# Reshaping a nanobody against a HIT protein

The surface covered by this nanobody consisted of two helices, neighboring loops and the C-terminal tail of a histidine triad (HIT) protein from Pseudomonadota. Small and aliphatic side chains made up much of the patch, with several acidic residues alongside them. All structures and binding outcomes here were computed rather than measured, and reflect a prediction model's assessment of each interface.

Target sequence: MSQNHAFRLDPRLEADGPAVGDLPLCHVRLVDDARFFWVVMVPRRADMVEIIDLPFADRLHLIEEIAVVSSAVKASSDCAKLNVAALGNVVSQLHLHVVGREPDDAAWPGPVFGAGTREPLAAAERDKRLAALRTCLAIL

Starting nanobody: EVQLVESGGGLVQPGRSLTLSCAASGFIVSTNPMGWYRQAPGKQRELVAAIQFGVIRYADSVKGRFTISRDNAKNSIYLQMNSLRPEDTALYYCAAFDFDKKKQYWGQGTQVTVSS

Here is the predicted structure of the unmutated complex.
Amino acid sequence: MSQNHAFRLDPRLEADGPAVGDLPLCHVRLVDDARFFWVVMVPRRADMVEIIDLPFADRLHLIEEIAVVSSAVKASSDCAKLNVAALGNVVSQLHLHVVGREPDDAAWPGPVFGAGTREPLAAAERDKRLAALRTCLAIL
Amino acid sequence: EVQLVESGGGLVQPGRSLTLSCAASGFIVSTNPMGWYRQAPGKQRELVAAIQFGVIRYADSVKGRFTISRDNAKNSIYLQMNSLRPEDTALYYCAAFDFDKKKQYWGQGTQVTVSS
């Protein structure tokens, strides 16, 4: 489709952390914040702001890829709970957060958005998270 | 204990079709990814097709010719291989990943040989 060749990742999403990889629809990134096991999914379609902007088939595909990424986050982090959210007040390009949560994490029971100050991942922990996520997603 | 048992391999002429089957026994659930890999002589093992939920991925070399499917009731996956070429000759492995145990399982493989 012509929109795929025009897709460009917002630089602010790129700056938030390293790439994990691509699923058939979504580009997947790890958020560089040691406080949470936090992944972002970006449908690779140009000019998408809201979920309802996606064509019907892409909306169906998106929910299936959320299931895949959710399973990968749960397996990689052994989290007690998942949060899945789309929040676009700062970066309007459509993206979805999948966050592993623990009752003792830095923001519980509140959302991670706007909570405290990000703590950069140490290189070893970053590489460990990337390897775990890539292993889960590479089977697919 | 998880076991993966492949079947359906054999010798076929170019342009023909085969269906591979993989039956999983033990505790593989429908949410775990499963897939097909192949290894040709002198080559590295490569992904052919994988499936998890409604998400399917194919290697570029097989797109349009091969179709993966999953039957959750039979705890099985299948690979329909159409328009077979000599380059598809390989040992085909079924694989599954159990996220709870963090363990990857492999079958013993089934040989596919495409030759006149």
């Amino acid at each position: 489709m012509s929109q795929n060749h025009a897709f460009r990742l917002d630089p602010r999403l790129e700056a938030d952390g390293p790439a994990v990889g691509d699923l058939p629809l979504c580009h997947v990134r790890l958020v560089d914040d040691a406080r949470f096991f936090w992944v972002v999914m970006v449908p690779r379609r140009a000019d998408m702001v809201e979920i309802i902007d996606l064509p019907f088939a892409d909306r169906l595909h998106l929910i299936e890829e959320i299931a895949v990424v959710s399973s990968a986050v749960k397996a990689s982090s052994d989290c007690a709970k998942l949060n899945v959210a789309a929040l676009g007040n700062v970066v309007s390009q459509l993206h979805l957060h999948v966050v592993g949560r623990e009752p003792d994490d830095a923001a519980w029971p509140g959302p991670v958005f706007g909570a405290g100050t990000r703590e950069p991942l140490a290189a070893a922990e970053r590489d460990k998270r990337l390897a775990a996520l890539r292993t889960c997603l590479a089977i697919l | 204990e998880v076991q993966l048992v492949e079947s359906g391999g054999g010798l076929v002429q170019p342009g023909r079709s085969l269906t591979l089957s993989c039956a999983a026994s033990g505790f593989i659930v429908s949410t775990n990814p499963m897939g097909w890999y192949r290894q040709a002589p002198g080559k590295q093992r490569e992904l052919v097709a994988a499936i998890q939920f409604g998400v399917i991925r194919y290697a570029d070399s097989v797109k349009g010719r091969f179709t993966i499917s999953r039957d959750n009731a039979k705890n099985s996956i299948y690979l329909q291989m159409n328009s077979l070429r000599p380059e598809d000759t390989a040992l085909y492995y079924c694989a599954a990943f159990d996220f709870d145990k963090k363990k990857q399982y492999w079958g013993q493989g089934t040989q596919v040989t495409v030759s006149s």

Numbering runs sequentially along each chain, without an antibody scheme. In the starting design, our first lead, CDR2 lay across the target's E64, A67 and V68 and reached its terminal L140. CDR3 covered the target's S71, A75, T135 and C136, while CDR1 met I139.

## 1. F53W and R57Y

We began with F53W and R57Y in CDR2, and predicted affinity fell sharply. In the lead, F53 rested on the target's A67 and V68, while R57 hydrogen-bonded to the target backbone at D22 and L140. The mutant could not be placed reliably, so extra bulk at 53 and lost bonds at 57 remained only possible explanations.

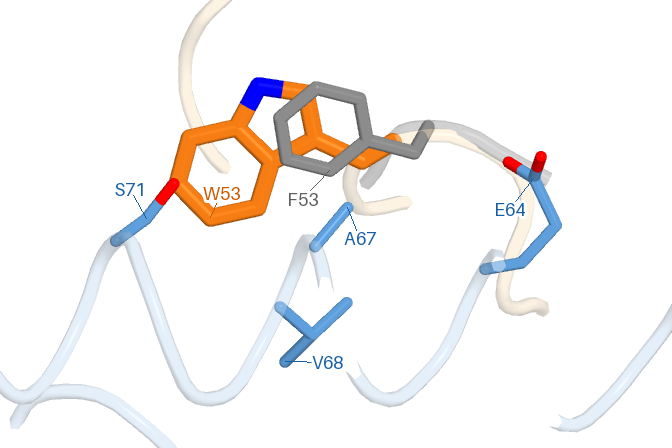
F53W is overlaid on the earlier pose near target E64, A67, V68 and S71, with the old side chain gray, the new one orange and target residues blue. Dashes in these pictures mark polar contacts in a single prediction; some don't hold up in repeat predictions, and the text doesn't count them.

## 2. F53V and G54L

Pairing F53V with G54L also brought a steep fall in predicted affinity. The binder's G54 had made a backbone hydrogen bond to the target's E64. No dependable complex emerged, but valine may have been too short to replace the ring, or leucine awkward beside a carboxylate.

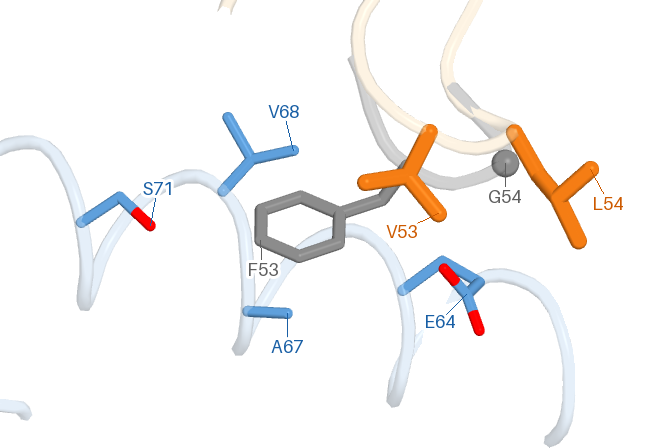
F53V and G54L are shown with target E64, A67, V68 and S71.

## 3. I56V and F99K

With I56V and F99K, predicted affinity dropped far below the lead's. The binder's I56 had only grazed the target's P24, whereas F99 in CDR3 lay against S71, A75 and C136. A charge on that largely nonpolar patch would plausibly be costly, though the mutant's placement was uncertain and neither mutation was tested alone.

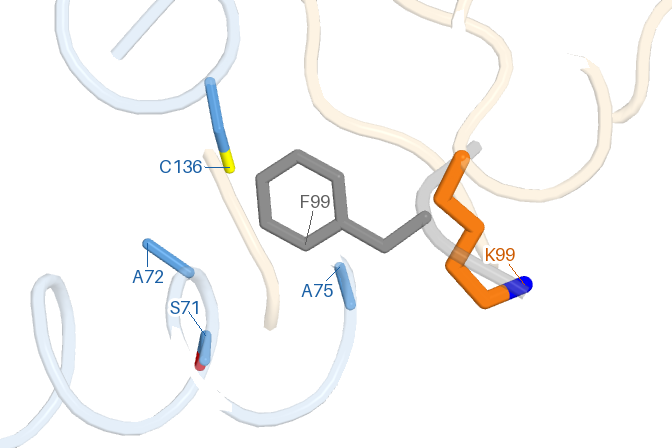
F99K appears beside target S71, A72, A75 and C136.

## 4. F53Q and V55M

Next came F53Q and V55M, and predicted affinity fell heavily. Glutamine merely brushed the helix where the ring had rested. The binder's V55 had nestled among the target's P24, E64, E65, V68 and L140; methionine kept P24 and V68 and reached L23, but lost the others. Either change could have loosened the fit of CDR2.

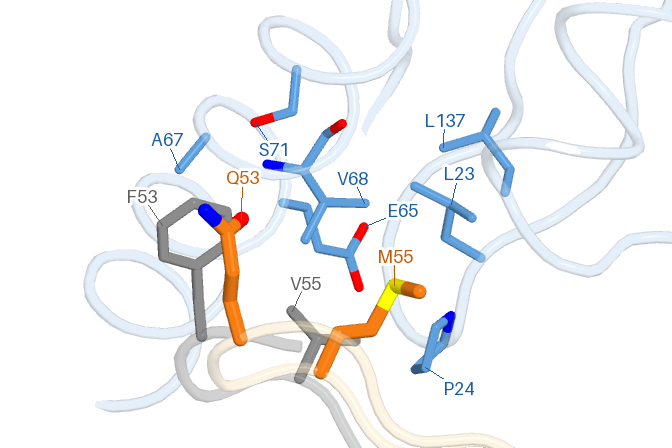
V55M and F53Q are drawn with target residues including L23, P24, A67 and V68.

## 5. F97P and F99Y

The CDR3 mutations F97P and F99Y produced a large fall in predicted affinity. The original rings had met the target's T135 and C136, respectively, and the mutant had no trustworthy binding geometry. Proline may have distorted the loop, or tyrosine's hydroxyl may have been hard to bury.

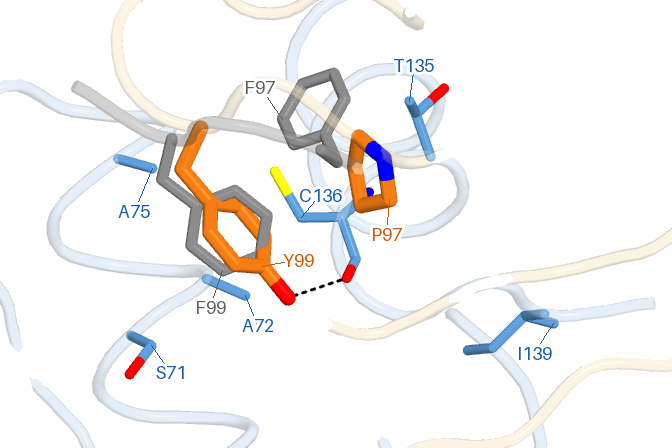
F99Y and F97P are shown near target S71, A75, T135 and C136.

## 6. A50L and R57H

When A50L accompanied R57H, predicted affinity plunged. The small A50 of CDR2 had sat against the target's I139 and L140. Leucine might have crowded that tail, and histidine lacked arginine's reach toward the backbone, but the modelled complex was too uncertain to tell.

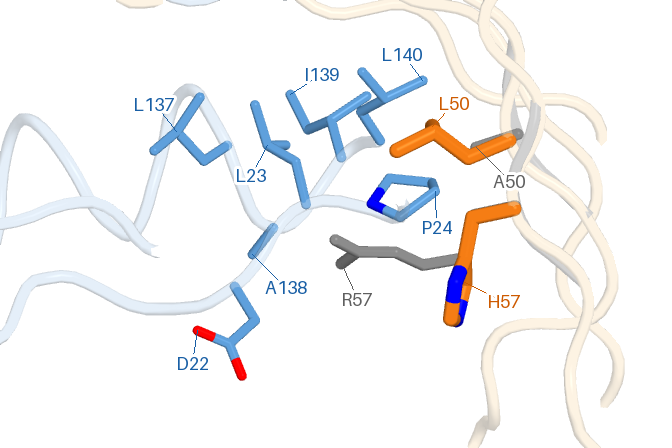
R57H and A50L are overlaid on the earlier pose near target D22, I139 and L140.

## 7. T31I and G54S

T31I with G54S left predicted affinity essentially unchanged. Position 31 in CDR1 made no lasting target contact in either form. Serine at 54 kept the backbone bond to the target's E64 and added further hydrogen bonding and packing there. Meanwhile, the binder's R57 switched its backbone partners from D22 and L140 to L137. The starting design remained the lead.

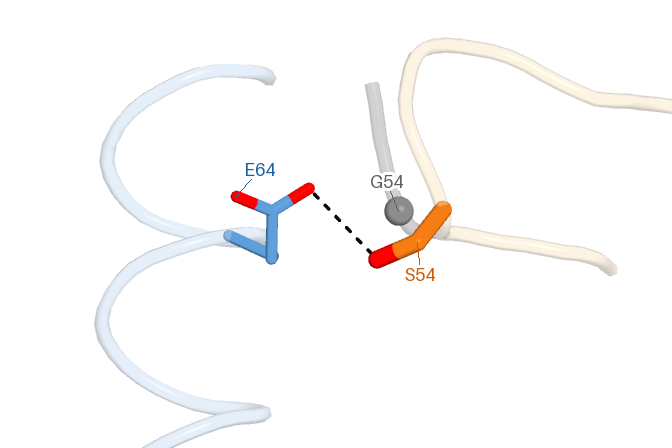
G54S is shown beside target E64.

## 8. R57L and F99I

Predicted affinity also held steady with R57L and F99I. Leucine gave up arginine's hydrogen bonds and leaned on the target's P24, while isoleucine retained only A75 from the ring's former partners. Hydrophobic contact may have compensated, although the contacts did not explain why so much loss was tolerated. Neither mutation was kept.

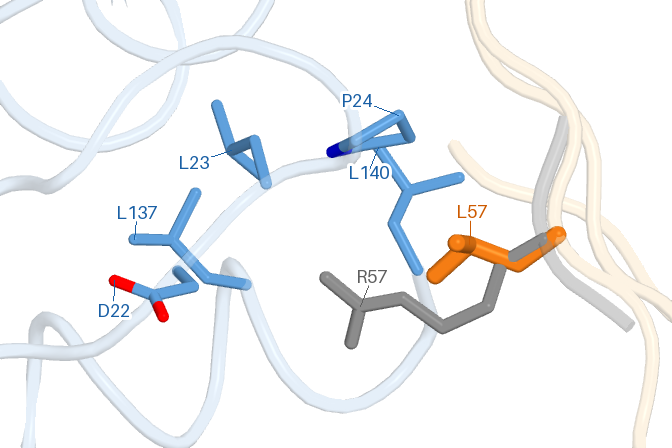
R57L appears with target D22, L23, P24, L137 and L140.

## 9. G54S and D98V

G54S returned alongside D98V, and predicted affinity rose. Serine again added hydrogen bonding and packing with the target's E64, as suits a small hydroxyl beside a carboxylate. Position 98 in CDR3 had no steady partner before or after. Since G54S had brought no gain alongside T31I, the contacts alone did not explain the rise. Both mutations were carried forward in the current lead.

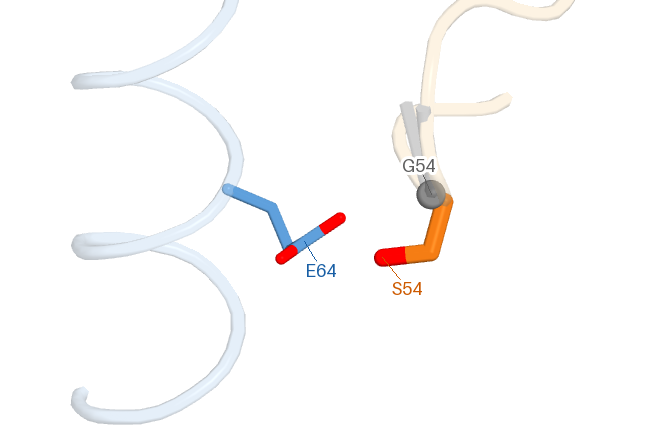
G54S is drawn next to target E64.

## 10. F53M and F99W

On that background, F53M and F99W sent predicted affinity steeply down. Methionine held the target's A67 but lost V68, and the neighboring binder residue S54 lost its backbone bond to E64. Tryptophan kept the partners of F99 and added the target's A72, so broader contact in CDR3 coincided with a seemingly poorer fit in CDR2.

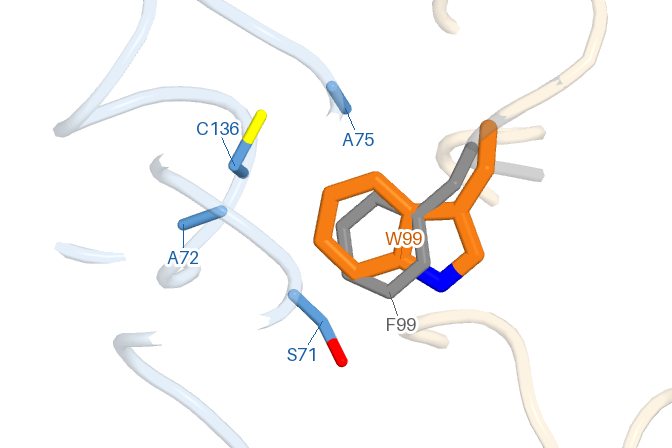
F99W is shown against target S71, A72, A75 and C136.

## 11. F97Y and V98L

The mutant carrying F97Y and V98L fell in predicted affinity. In the current lead, F97 touched the target's T135 and C136; tyrosine kept only T135. Leucine at 98, like valine, found no consistent partner. The lost contact may have mattered, as may an indirect change in the shape of CDR3.

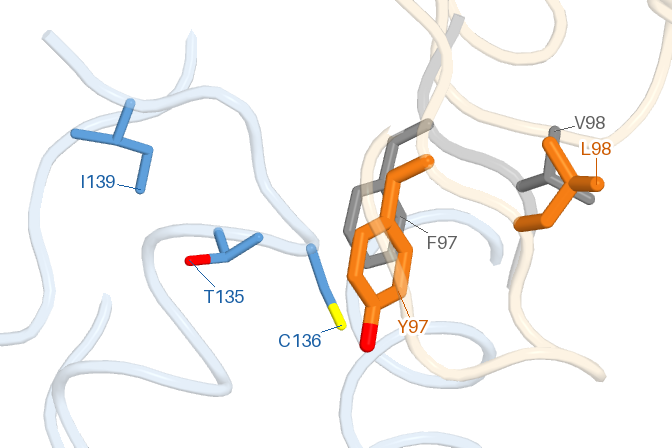
F97Y and V98L appear with target T135, C136 and I139.

## 12. A50V and V55R

A50V and V55R together lowered predicted affinity greatly. The binder's A50 had touched the target's I139, and V55 had fitted among P24, E64, E65, V68 and L140. Those glutamates might seem inviting to arginine, but a site fitting valine may have lacked room for it. With no reliable complex, crowding at 50 was also possible.

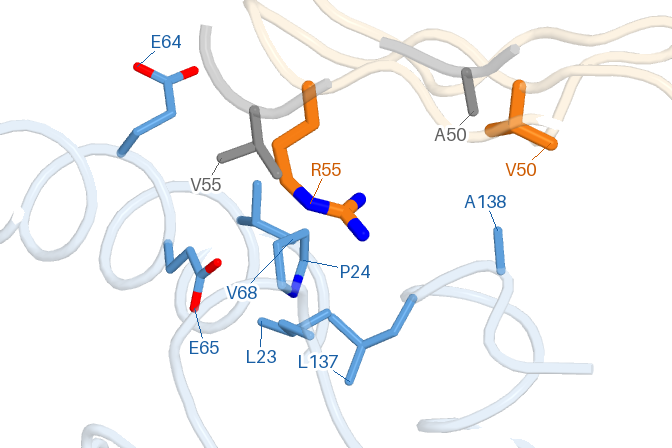
V55R and A50V are shown near target P24, E64, E65, V68 and A138.

## 13. Q52W and A96V

Predicted affinity declined with Q52W and A96V. Tryptophan in CDR2 kept glutamine's contacts with the target's V68 and L140 and added S71, while position 96 lost a faint touch on I139. The binder's A50 also lost I139, and F97 moved onto it from T135 and C136. Added bulk seemed to have rearranged the packing unfavorably.

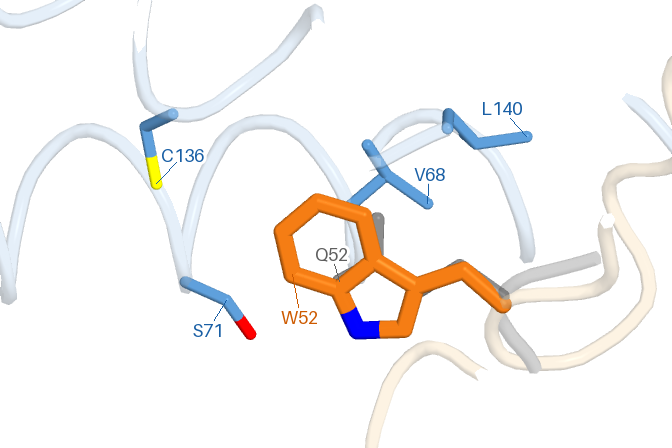
Q52W is drawn with target V68, S71, C136 and L140.

## 14. R57I and F99H

After R57I and F99H, predicted affinity fell below the current lead's. Isoleucine traded arginine's backbone bonds for contact with the target's P24, and histidine kept S71 and A75 but lost C136. A similar trade at 57 had been tolerated in mutant 8, which cast some suspicion on the more polar ring at 99.

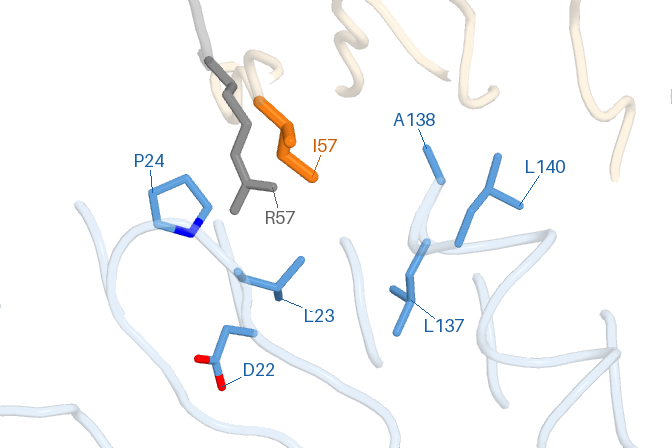
R57I appears near target D22, P24, L137 and L140.

## 15. R57W and F99W

Introducing R57W and F99W caused a deep fall in predicted affinity. The binder's W57 only skimmed the target's L140 and made none of arginine's hydrogen bonds. W99 again reached the target's A72. Both mutants containing it fared badly, perhaps because it was oversized, but both also lost contacts in CDR2.

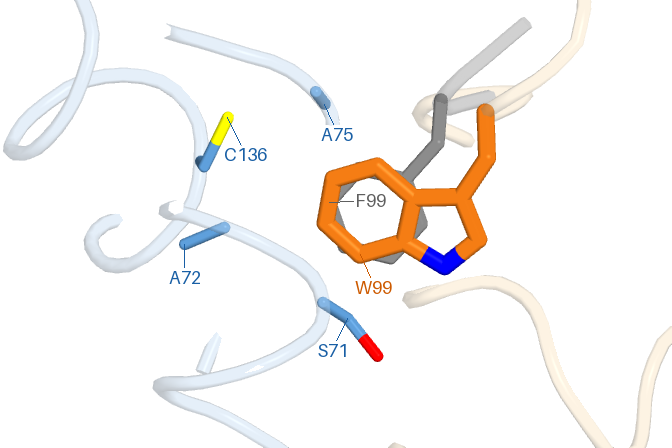
F99W is drawn beside target S71, A72, A75 and C136.

## 16. A50T and R57E

For A50T with R57E, the fall in predicted affinity was again large. Threonine met the target's A138 instead of I139, and the binder's P33 lost I139 too. Glutamate lay against the target's P24 but could not donate arginine's hydrogen bonds, and its charge may have been unwelcome near D22.

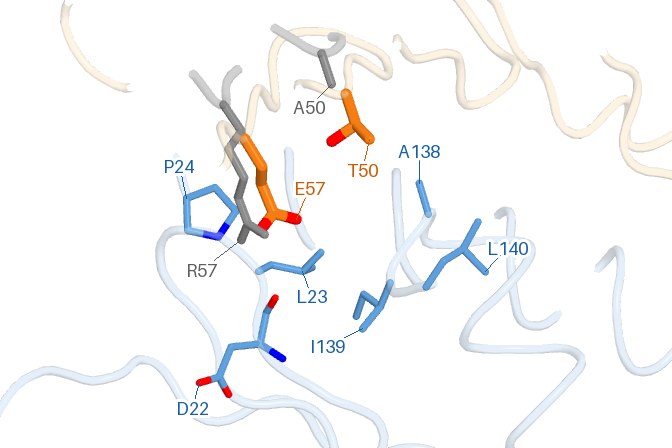
R57E and A50T are shown with target D22, P24, A138, I139 and L140.

## 17. P33L and F97Y

Combining P33L with F97Y raised predicted affinity. The nanobody shifted on the target: where P33 in CDR1 had touched I139, leucine lay along C136, L137 and A138. Tyrosine kept the target's T135 and C136 and added A75. The binder's Q52 gained a hydrogen bond to S71 and R57 one to the L137 backbone, while A50 left I139.

Leucine's longer hydrophobic side chain may have suited the end of that target helix, though neither mutation was isolated. This mutant became the current lead.

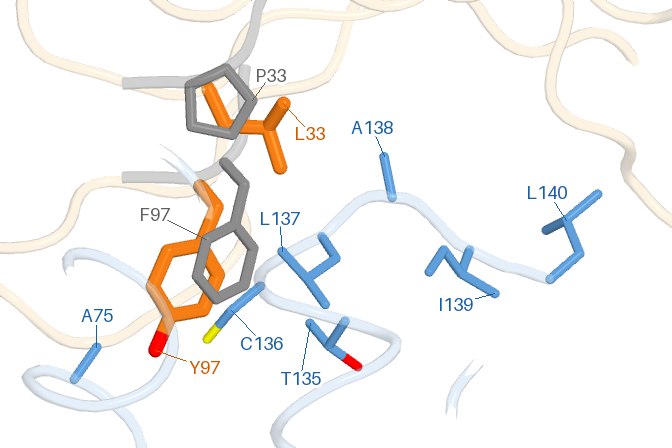
P33L and F97Y appear with target A75 and T135 through L140.

## 18. R57Q and Y97F

R57Q and the reversion Y97F made little difference to predicted affinity. Glutamine kept the bond to the target's L137 backbone, lost that to A138 and touched P24. Phenylalanine retained all of tyrosine's partners, suggesting that the hydroxyl was dispensable. Elsewhere, the binder's Q52 lost its bond to S71, and K102 gained packing against the target's D78. The current lead stayed in place.

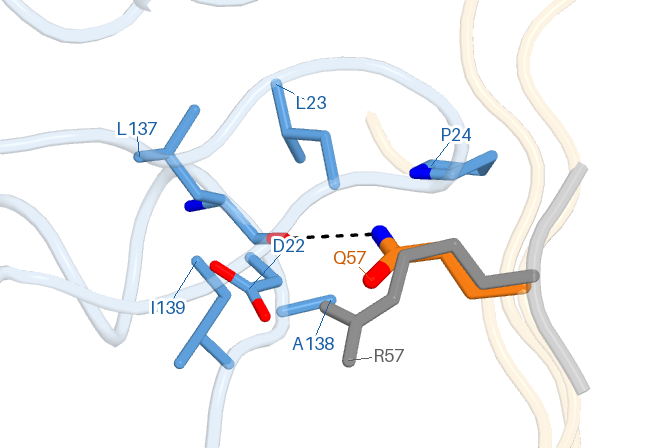
R57Q is shown near target D22, P24, L137 and A138.

## What this target wants from a binder

The best design was mutant 17, carrying P33L, G54S, F97Y and D98V. Its interface was modelled with confidence, and its predicted affinity stood far above that of the start.

Final nanobody: EVQLVESGGGLVQPGRSLTLSCAASGFIVSTNLMGWYRQAPGKQRELVAAIQFSVIRYADSVKGRFTISRDNAKNSIYLQMNSLRPEDTALYYCAAYVFDKKKQYWGQGTQVTVSS

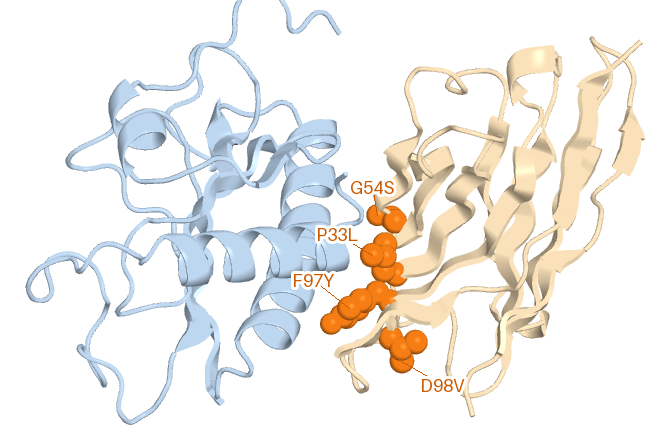
The final complex is shown with the target pale blue, the binder pale orange and side chains that differ from the start as orange spheres.

The predictions favored closely fitted hydrophobic side chains. On the binder, that meant phenylalanine at 53 over the target's A67 and V68, compact valine at 55 between P24 and V68, and leucine at 33 along C136 to A138. In CDR3, they favored an aromatic ring at 97 and a nonpolar residue at 99, facing the target's A75 and C136. The framework's L47 also met the target's L140.

Polar contacts completed the modelled interface, joining the binder's S54, Q52 and R57 to the target's E64, S71 and tail backbone, respectively, with a salt bridge from K102 to D78. Position 57 allowed some latitude, since leucine and glutamine each appeared without a net predicted loss.

The predictions disfavored mutants with larger residues at 50, replacements for F53 or V55, proline at 97, charged or more polar residues at 99, or tryptophan at 52, 57 or 99. Because every mutant changed two residues, these preferences were inferences from pairs.